Antibody Fv variants against a bacterial nitrite reductase

The starting design was an antibody Fv that the prediction could not place reliably on its target, a sequence from bacterial nitrite reductase [NAD(P)H] that may represent a single domain.

Target: MNDDDHVCLCFHVTRHKVMQFIRAERPKKASQLSECYGAGTGCGWCRPFLEKMMQESDPAEAELPEASVYAKERATYRQK

Starting design: VH: QVQLQESGPGLVKPSETLSLTCTVSGFSVSVSPLHWVRQAPGKGLEWLGVIYPYGITYYNTPFTSRLTISVDTSKNQFSLKLSSVTAADTAVYYCARNEDELELHWGQGTLVTVSS VL: EIVLTQSPDFQSVTPKEKVTITCRASQSASYPVHWYQQKPDQSPKLLIKHASTLLSGIPSRFSGSGSGTDFTLTINSLEAEDAATYYCQQMSWTSWTFGQGTKLEIK

Folding the sequences together gives this model.
């Protein structure tokens, strides 16, 4: 996943915006990332990936799936 | 259609490991968060834990030392192992798929009795 | 980490009465609670998502409200088939929690 790709597809929050929020605001819990344009508060798909970004000392170190795979798997998750 | 089916021994001896498998159809275990929930007879629902895509797990705090949730993508199954069981672990165990908007689709449940 | 406390634990009610069940969270829930109905020997059934959104196929006599720490499930004009145990649920990112349940009986 590149910096301009969306980690939260519900609210179009880019990987870059999440990284900058973590570096600047130093949140203590992943749930505080909801203050980053509502990330994690929509469909719920991105929550484990946002948590993974929080677990790294630098959020850029988190390995996230390639953007097309990420979006395709999210679409499957949303099927009822 | 989505289906989840719990399987495993209905009776487990104290101090042993309770082991359950959830076999799923209608979706891949690799792309949905998957939960275990239990309910002791006459008691309320108790969330045990979740496994997310790519193997990320969270367990309810009382169970962090005894609980393992894992996925077998080749069999389209996920499992629960609970070590060192006591009579307090007697319950109906449910597997569940985490759907869009954090909704759960539940299996039928399976009773596990912990007794000598 | 977030404890959900329901009130009452138990209520015996007459058909056609209005029933109110409360759910209080020990701290603010960032995602509004879900409400489940469970009848004996059945899996829980989702009635209301996000505190107030009624699921398709659920009778309109059910409604939900609330935000933050205080949530309410209301049954306007109770039917005999509504005798069940009701649970609220919170879905924080690393921990999901159910309330202790509210059992409703007819009479």
């Amino acid at each position: 996943m590149n910096d301009d790709d969306h980690v939260c597809l519900c609210f179009h929050v880019t990987r870059h915006k999440v990284m900058q929020f973590i570096r600047a605001e130093r949140p203590k819990k992943a749930s505080q990332l909801s203050e980053c344009y509502g990330a994690g508060t929509g469909c719920g798909w991105c929550r484990p990936f946002l948590e993974k970004m929080m677990q790294e000392s630098d959020p850029a170190e988190a390995e996230l799936p390639e953007a097309s795979v990420y979006a395709k798997e999210r679409a499957t998750y949303r099927q009822k | 259609q989505v289906q989840l089916q719990e399987s495993g021994p209905g009776l487990v001896k104290p101090s042993e490991t309770l082991s359950l498998t959830c076999t799923v159809s209608g979706f891949s275990v690799s792309v949905s968060p998957l939960h275990w929930v239990r309910q002791a007879p006459g008691k309320g629902l108790e969330w045990l834990g979740v496994i997310y895509p790519y193997g990320i797990t969270y367990y309810n705090t009382p169970f962090t030392s005894r609980l393992t949730i894992s996925v077998d993508t080749s069999k389209n199954q996920f499992s629960l192992k609970l070590s060192s069981v006591t009579a307090a672990d007697t319950a109906v165990y449910y597997c569940a798929r985490n759907e869009d908007e954090l909704e759960l689709h539940w299996g039928q449940g399976t009773l596990v009795t912990v007794s000598s | 980490e977030i404890v959900l406390t329901q009130s009452p634990d138990f209520q015996s009610v007459t058909p056609k009465e209005k029933v109110t069940i409360t759910c209080r969270a020990s701290q603010s829930a960032s995602y509004p609670v879900h409400w489940y109905q469970q009848k004996p020997d059945q899996s829980p059934k989702l009635l209301i998502k996000h505190a107030s959104t009624l699921l398709s196929g659920i009778p309109s006599r059910f409604s939900g409200s609330g935000s933050g720490t205080d949530f309410t499930l209301t049954i306007n004009s109770l039917e005999a088939e509504d005798a069940a145990t009701y649970y609220c649920q919170q879905m924080s990112w690393t921990s999901w929690t159910f309330g202790q349940g509210t059992k409703l009986e007819i009479k």

All structures and outcomes were computed rather than measured, with each effect judged by comparing predicted interfaces. Residues are numbered sequentially along each chain, not by an antibody scheme. Binder residues are marked heavy or light, and the parent is the best design at the time of each step.

1. Mutating heavy aspartate 100 to glutamate and light serine 92 to threonine gave a variant that came out behind the start in the prediction. Each mutation added a carbon to a CDR3 side chain while keeping its functional group. Neither design had a dependable placement, so contacts could not explain the loss. The start remained the parent.

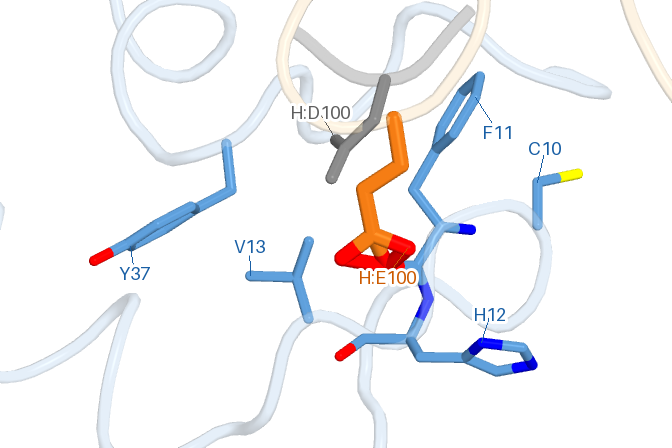
Heavy aspartate 100 to glutamate, with the old binder laid onto the new pose, showing the old side chain in gray, the new in orange, and target Cys10, Phe11, His12, Val13 and Tyr37 in blue. These views use one predicted model apiece and draw its polar contacts as dashes; the text counts only contacts that most of the models share.

2. With heavy glutamate 99 changed to aspartate, the design was expected to be a far stronger binder. The Fv now took up a defined position, in which this CDR-H3 residue made a backbone hydrogen bond to target Tyr77 and a salt bridge with target Lys80. Since the charge was unchanged, the shorter side chain probably let the loop fit better against this end of the target. The variant became the parent.

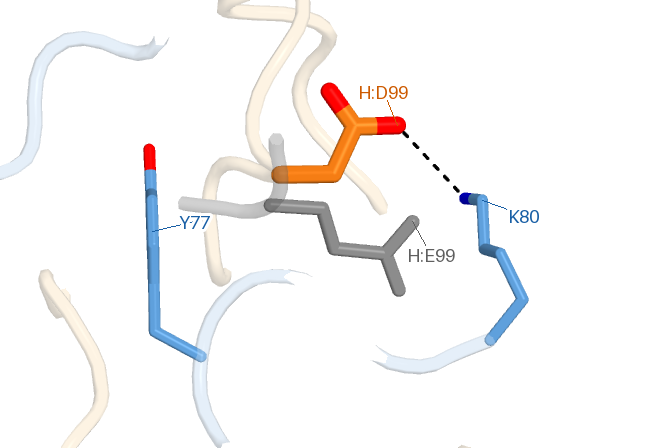
Heavy glutamate 99 to aspartate, with target Tyr77 and Lys80.

3. Heavy tyrosine 52 to leucine, together with light tyrosine 31 to phenylalanine, was far inferior by the score. In the parent, heavy Tyr52 in CDR-H2 rested against target Pro48, while light Tyr31 in CDR-L1 only grazed target Thr41, Gly42 and Arg47. The variant could not be placed reliably and was dropped. Aromatic rings stack well on proline, which made the heavy mutation a plausible cause, although it was not isolated.

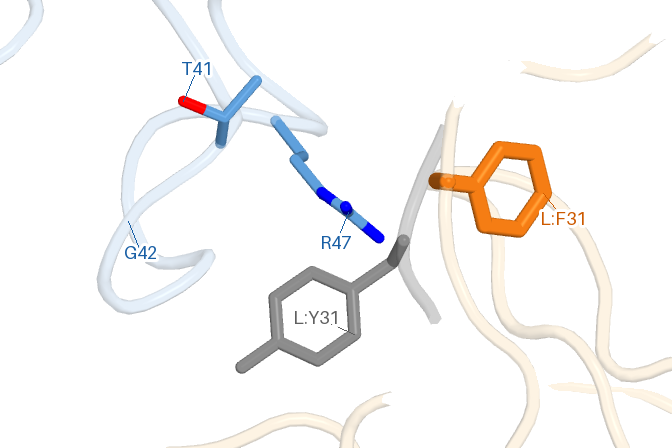
Light tyrosine 31 to phenylalanine near target Thr41, Gly42 and Arg47, with the variant laid onto the parent's pose.

4. Heavy phenylalanine 27 to tyrosine was paired with heavy tyrosine 52 to leucine, and the variant fell far behind in the prediction. Heavy Phe27 in CDR-H1 had lain against target Gln79, but the placement again became uncertain, and the parent was kept. The leucine shared with step 3 strengthened the suspicion that heavy position 52 needed its ring, without clearing either companion mutation.

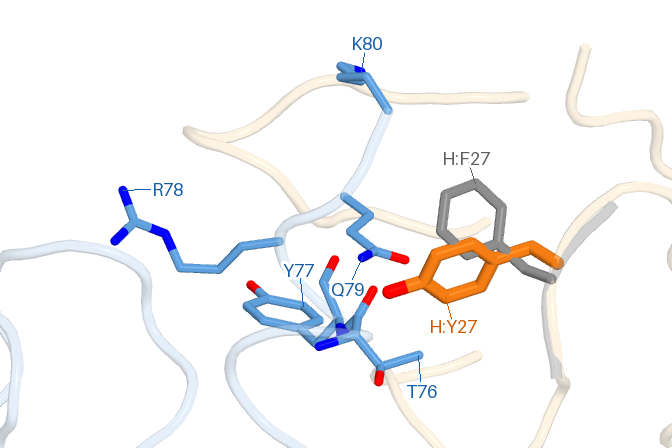
Heavy phenylalanine 27 to tyrosine beside target Thr76 through Lys80, with the variant laid onto the parent's pose.

5. Heavy proline 33 to phenylalanine, light methionine 91 to aspartate and light serine 92 to aspartate together proved superior by the score. Heavy Pro33 had contacted only target Tyr77, whereas the larger phenylalanine also reached target Gly44, Trp45 and Pro48. In CDR-L3, light position 91 exchanged a backbone hydrogen bond to target Arg47 for a salt bridge. Light Ser92 had merely brushed that arginine, but the aspartate lay against target Lys29, formed a salt bridge with it and hydrogen-bonded to target Ser31. Elsewhere, heavy Tyr58 and light Thr94 gained hydrogen bonds to target Gln55 and Glu51 respectively, heavy Leu102 met target Arg47, and heavy Ile56 left target Pro48. A ring on a nonpolar patch and acids beside basic residues could both have helped. All three mutations were carried forward.

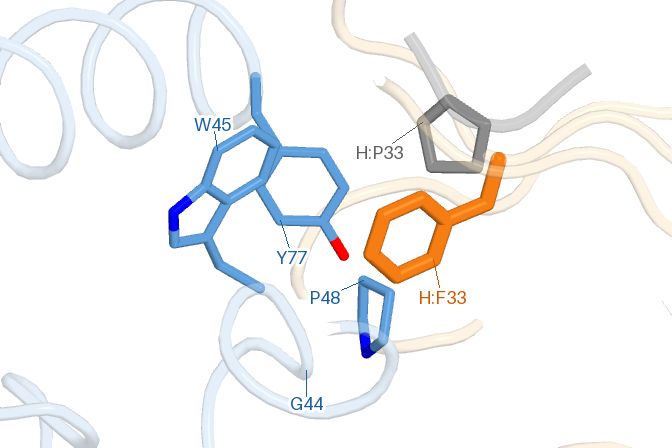
Heavy proline 33 to phenylalanine, with target Gly44, Trp45, Pro48 and Tyr77.

6. Changing heavy tyrosine 54 to glutamine gave what was expected to be a weaker binder. The CDR-H2 tyrosine had sat against target Phe49 and Pro65 and hydrogen-bonded to target Glu73. Glutamine instead contacted target Trp45 and Pro48, bonding to the tryptophan's backbone. Nearby, heavy Val31 left target Trp45, Glu73 and Thr76 for Tyr77. New contacts from heavy Pro53 and Asp100 apparently did not make up for the ring and its hydroxyl, and the tyrosine stayed.

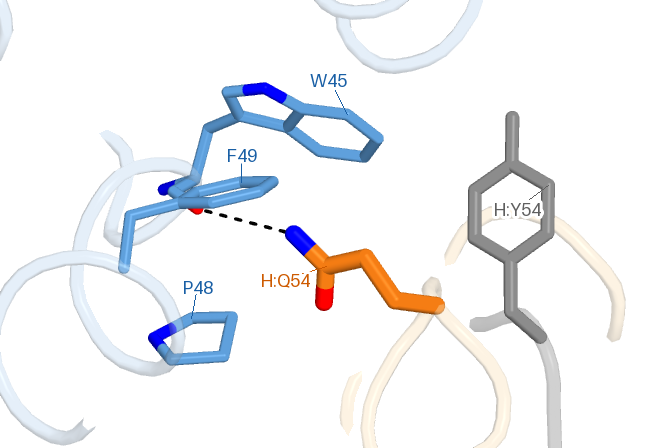
Heavy tyrosine 54 to glutamine near target Trp45, Pro48 and Phe49, with the old binder laid onto the new pose.

7. This step combined heavy tyrosine 54 to glutamine, light serine 30 to asparagine and light tyrosine 31 to glutamine, and it came out behind in the prediction. Heavy Gln54 behaved as in step 6, and light position 30 stayed at the fringe near target Gln32. Light position 31 gave up contact with target Thr41 and a hydrogen bond to target Arg47, bonding instead to the backbone of target Ser31. The light mutations did not rescue the heavy one, and none was kept.

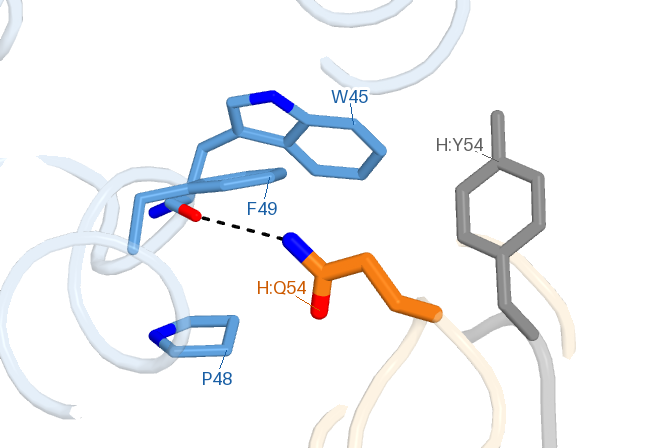
Target Trp45, Pro48 and Phe49 around heavy tyrosine 54 to glutamine, with the old binder laid onto the new pose.

8. A variant carrying heavy phenylalanine 33 to lysine, heavy aspartate 99 to alanine and light aspartate 92 to serine was expected to be a much weaker binder. It had no settled position and was discarded. The mutations put a charge where a ring had met target Trp45, Pro48 and Tyr77, altered the residue with a backbone hydrogen bond to target Tyr77, and removed the acid paired with target Lys29. Any of these could have contributed.

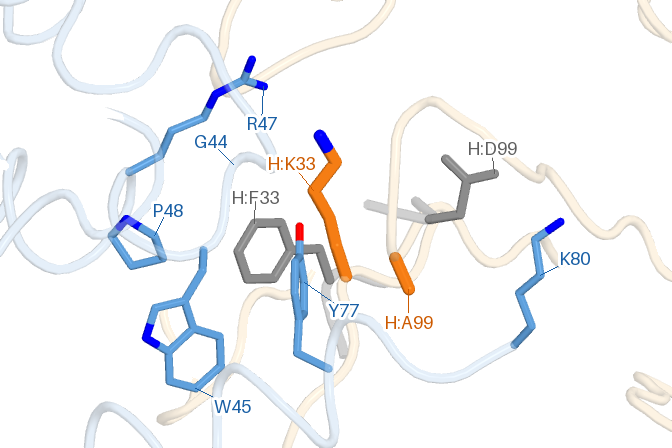
Heavy phenylalanine 33 to lysine and heavy aspartate 99 to alanine, with target Gly44, Trp45, Arg47, Pro48, Tyr77 and Lys80.

9. Three heavy mutations, phenylalanine 33 to methionine, tyrosine 54 to glycine and leucine 102 to asparagine, left the design far inferior by the score. Heavy Met33 retained only target Gly44, and heavy Gly54 made no persistent contact. Heavy Asn102 skimmed target Thr41, Gly42 and Arg47, where leucine had pressed against target Cys43 and Arg47. Losing nonpolar surface from every heavy CDR at once probably explained the drop. The parent stood.

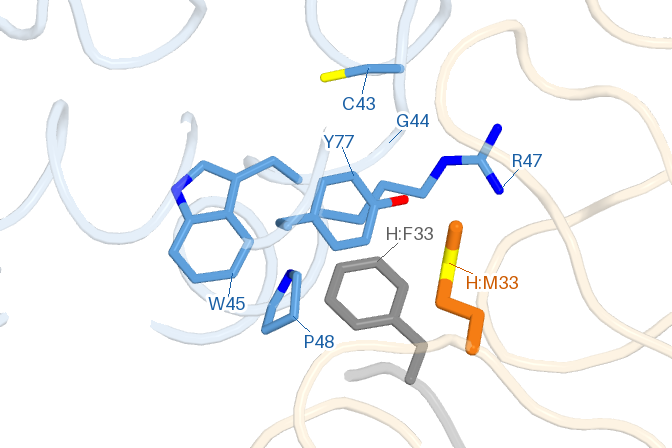
Heavy phenylalanine 33 to methionine, with target Cys43, Gly44, Trp45, Arg47, Pro48 and Tyr77.

10. Heavy arginine 97 to leucine came out behind in the prediction. The arginine, at the base of CDR-H3, had hydrogen-bonded to the backbone of target Tyr77. Leucine, shorter and without a side-chain donor, made no lasting contact, and light Thr94 also lost its bond to target Glu51. These losses seemed to outweigh gains elsewhere, including heavy Phe27 and Val31 against target Tyr77. Arginine was retained.

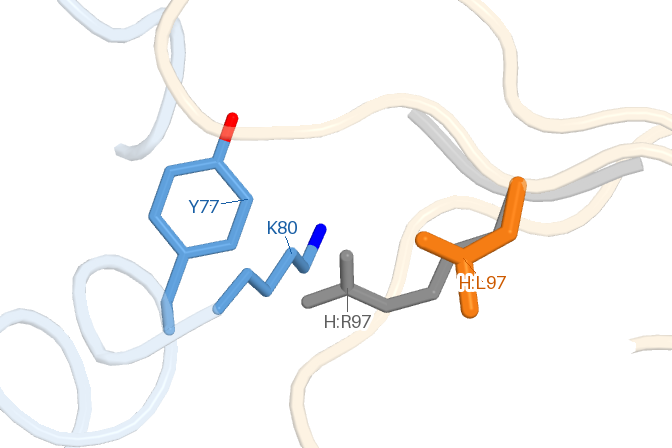
Heavy arginine 97 to leucine, with target Tyr77 and Lys80.

11. Heavy leucine 102 to threonine with light aspartate 91 to glutamine was about level with the parent by the score. Heavy Thr102 lost target Cys43 and scarcely reached target Arg47, while light Gln91 lost the salt bridge to that arginine. Either those interactions mattered little or new contacts compensated, such as light Tyr31 against target Arg47 and heavy Ile56 against target Phe49. The parent was unchanged.

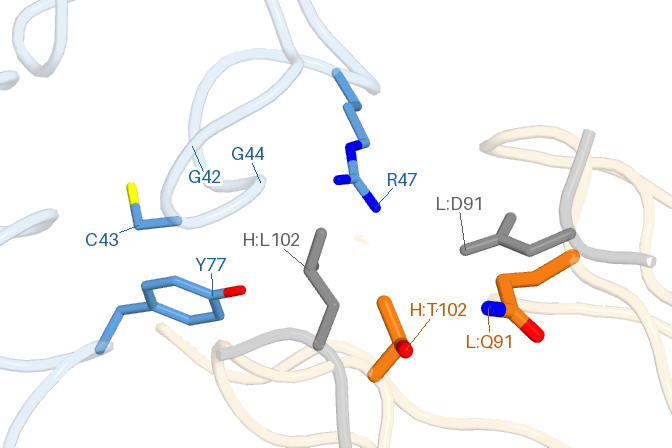
Heavy leucine 102 to threonine and light aspartate 91 to glutamine, with target Gly42, Cys43, Gly44, Arg47 and Tyr77.

12. After heavy valine 31 to threonine, heavy leucine 102 to valine and light serine 30 to asparagine, predicted binding was about the same. Heavy Thr31, similar in shape to valine, kept target Glu73 and Thr76 but lost Trp45. Heavy Val102 only grazed target Arg47, and light Asn30 remained peripheral. These positions appeared to tolerate modest changes, but the mutations were not adopted.

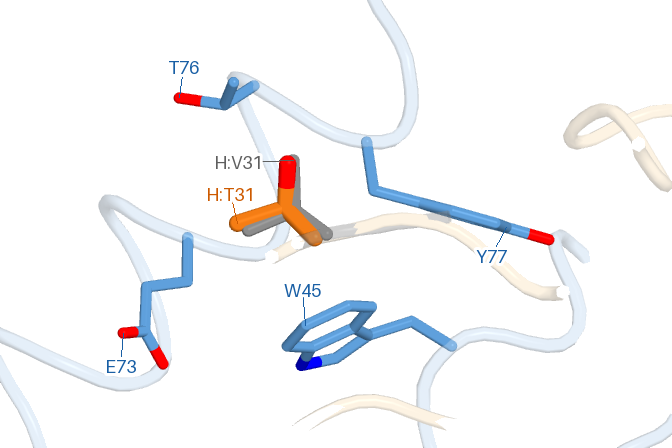
Heavy valine 31 to threonine, with target Trp45, Glu73, Thr76 and Tyr77.

13. The heavy mutations phenylalanine 33 to isoleucine, tyrosine 54 to phenylalanine and tyrosine 58 to phenylalanine were together inferior by the score. Heavy Ile33 reached only target Tyr77. The new phenylalanines contacted more of the target, but without hydroxyls they lost the hydrogen bonds to target Glu73 and Gln55. Heavy Arg97 also lost its bond to target Tyr77. Broader nonpolar contact apparently did not offset these losses, though no single mutation could be blamed. The parent was kept.

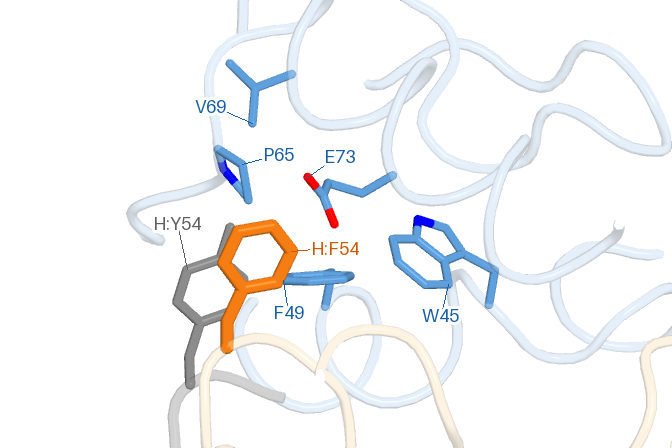
Heavy tyrosine 54 to phenylalanine, with target Trp45, Phe49, Pro65, Val69 and Glu73.

14. Heavy asparagine 98 to methionine and light serine 30 to leucine came out roughly even with the parent in the prediction. Heavy position 98 made only glancing contact near target Tyr77 with either side chain. Light Leu30 settled against target Gln32, but leucine on a polar residue at the rim presumably added little. Neither was carried forward.

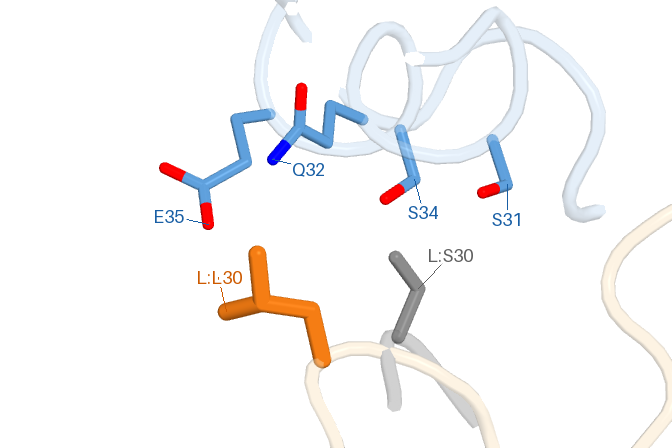
Light serine 30 to leucine, with target Ser31, Gln32, Ser34 and Glu35.

15. With heavy phenylalanine 27 changed to glycine and light threonine 94 to serine, the design was expected to be a stronger binder. Light Ser94 kept the threonine's contact and hydrogen bond with target Glu51 and added a backbone hydrogen bond to it. Heavy position 27 had no persistent contact before or after, while heavy Val31 gained target Tyr77 and heavy Leu102 gained target Gly44. Serine may have allowed a closer approach, or glycine may have relaxed CDR-H1. Both were kept.

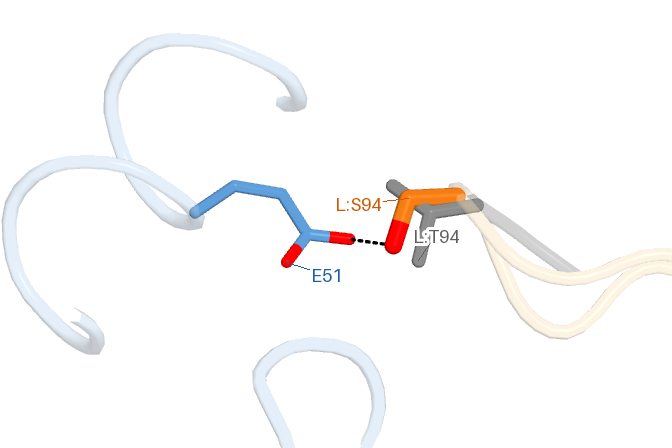
Light threonine 94 to serine, with target Glu51.

The step 15 variant was the best overall and came out far ahead of the start, with a confidently predicted interface. It carried heavy Gly27, Phe33 and Asp99 and light Asp91, Asp92 and Ser94.

Final design: VH: QVQLQESGPGLVKPSETLSLTCTVSGGSVSVSFLHWVRQAPGKGLEWLGVIYPYGITYYNTPFTSRLTISVDTSKNQFSLKLSSVTAADTAVYYCARNDDELELHWGQGTLVTVSS VL: EIVLTQSPDFQSVTPKEKVTITCRASQSASYPVHWYQQKPDQSPKLLIKHASTLLSGIPSRFSGSGSGTDFTLTINSLEAEDAATYYCQQDDWSSWTFGQGTKLEIK

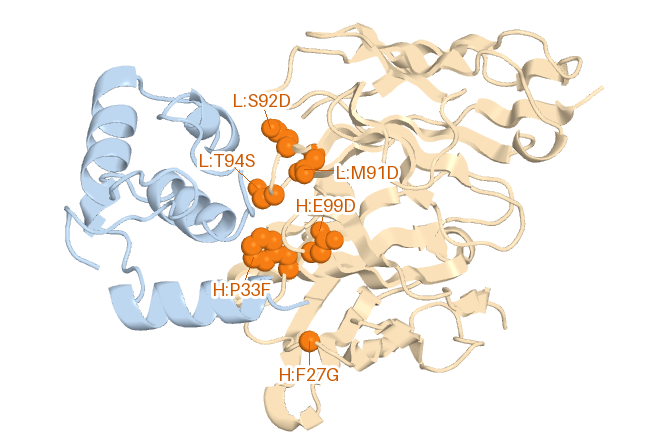
The final complex, with the target in pale blue, the binder in pale orange and side chains that differ from the start as orange spheres.

Against this target, the predictions favored aromatic side chains over the patch around target Trp45, Pro48, Phe49 and Tyr77, supplied by heavy Phe33, Tyr52 and Tyr54. Of these, only Tyr54, which also bonded to target Glu73, was tested alone. In CDR-H3, single mutations favored aspartate over glutamate at heavy 99 and arginine over leucine at heavy 97.

Around that patch, the favored design matched charges and hydrogen bonds. Heavy Asp100 paired with target Arg78 and Lys80, light Asp92 with target Lys29, light Ser94 with target Glu51, and heavy Tyr58 with target Gln55. Light Trp93 lay across target Ala30, Arg47 and Leu50 but was never varied. Heavy 31, 98 and 102 and light 30 and 91 appeared more forgiving. The predictions argued against replacing the central rings with smaller or charged side chains and, less certainly, against removing the hydroxyls of heavy Tyr54 and Tyr58.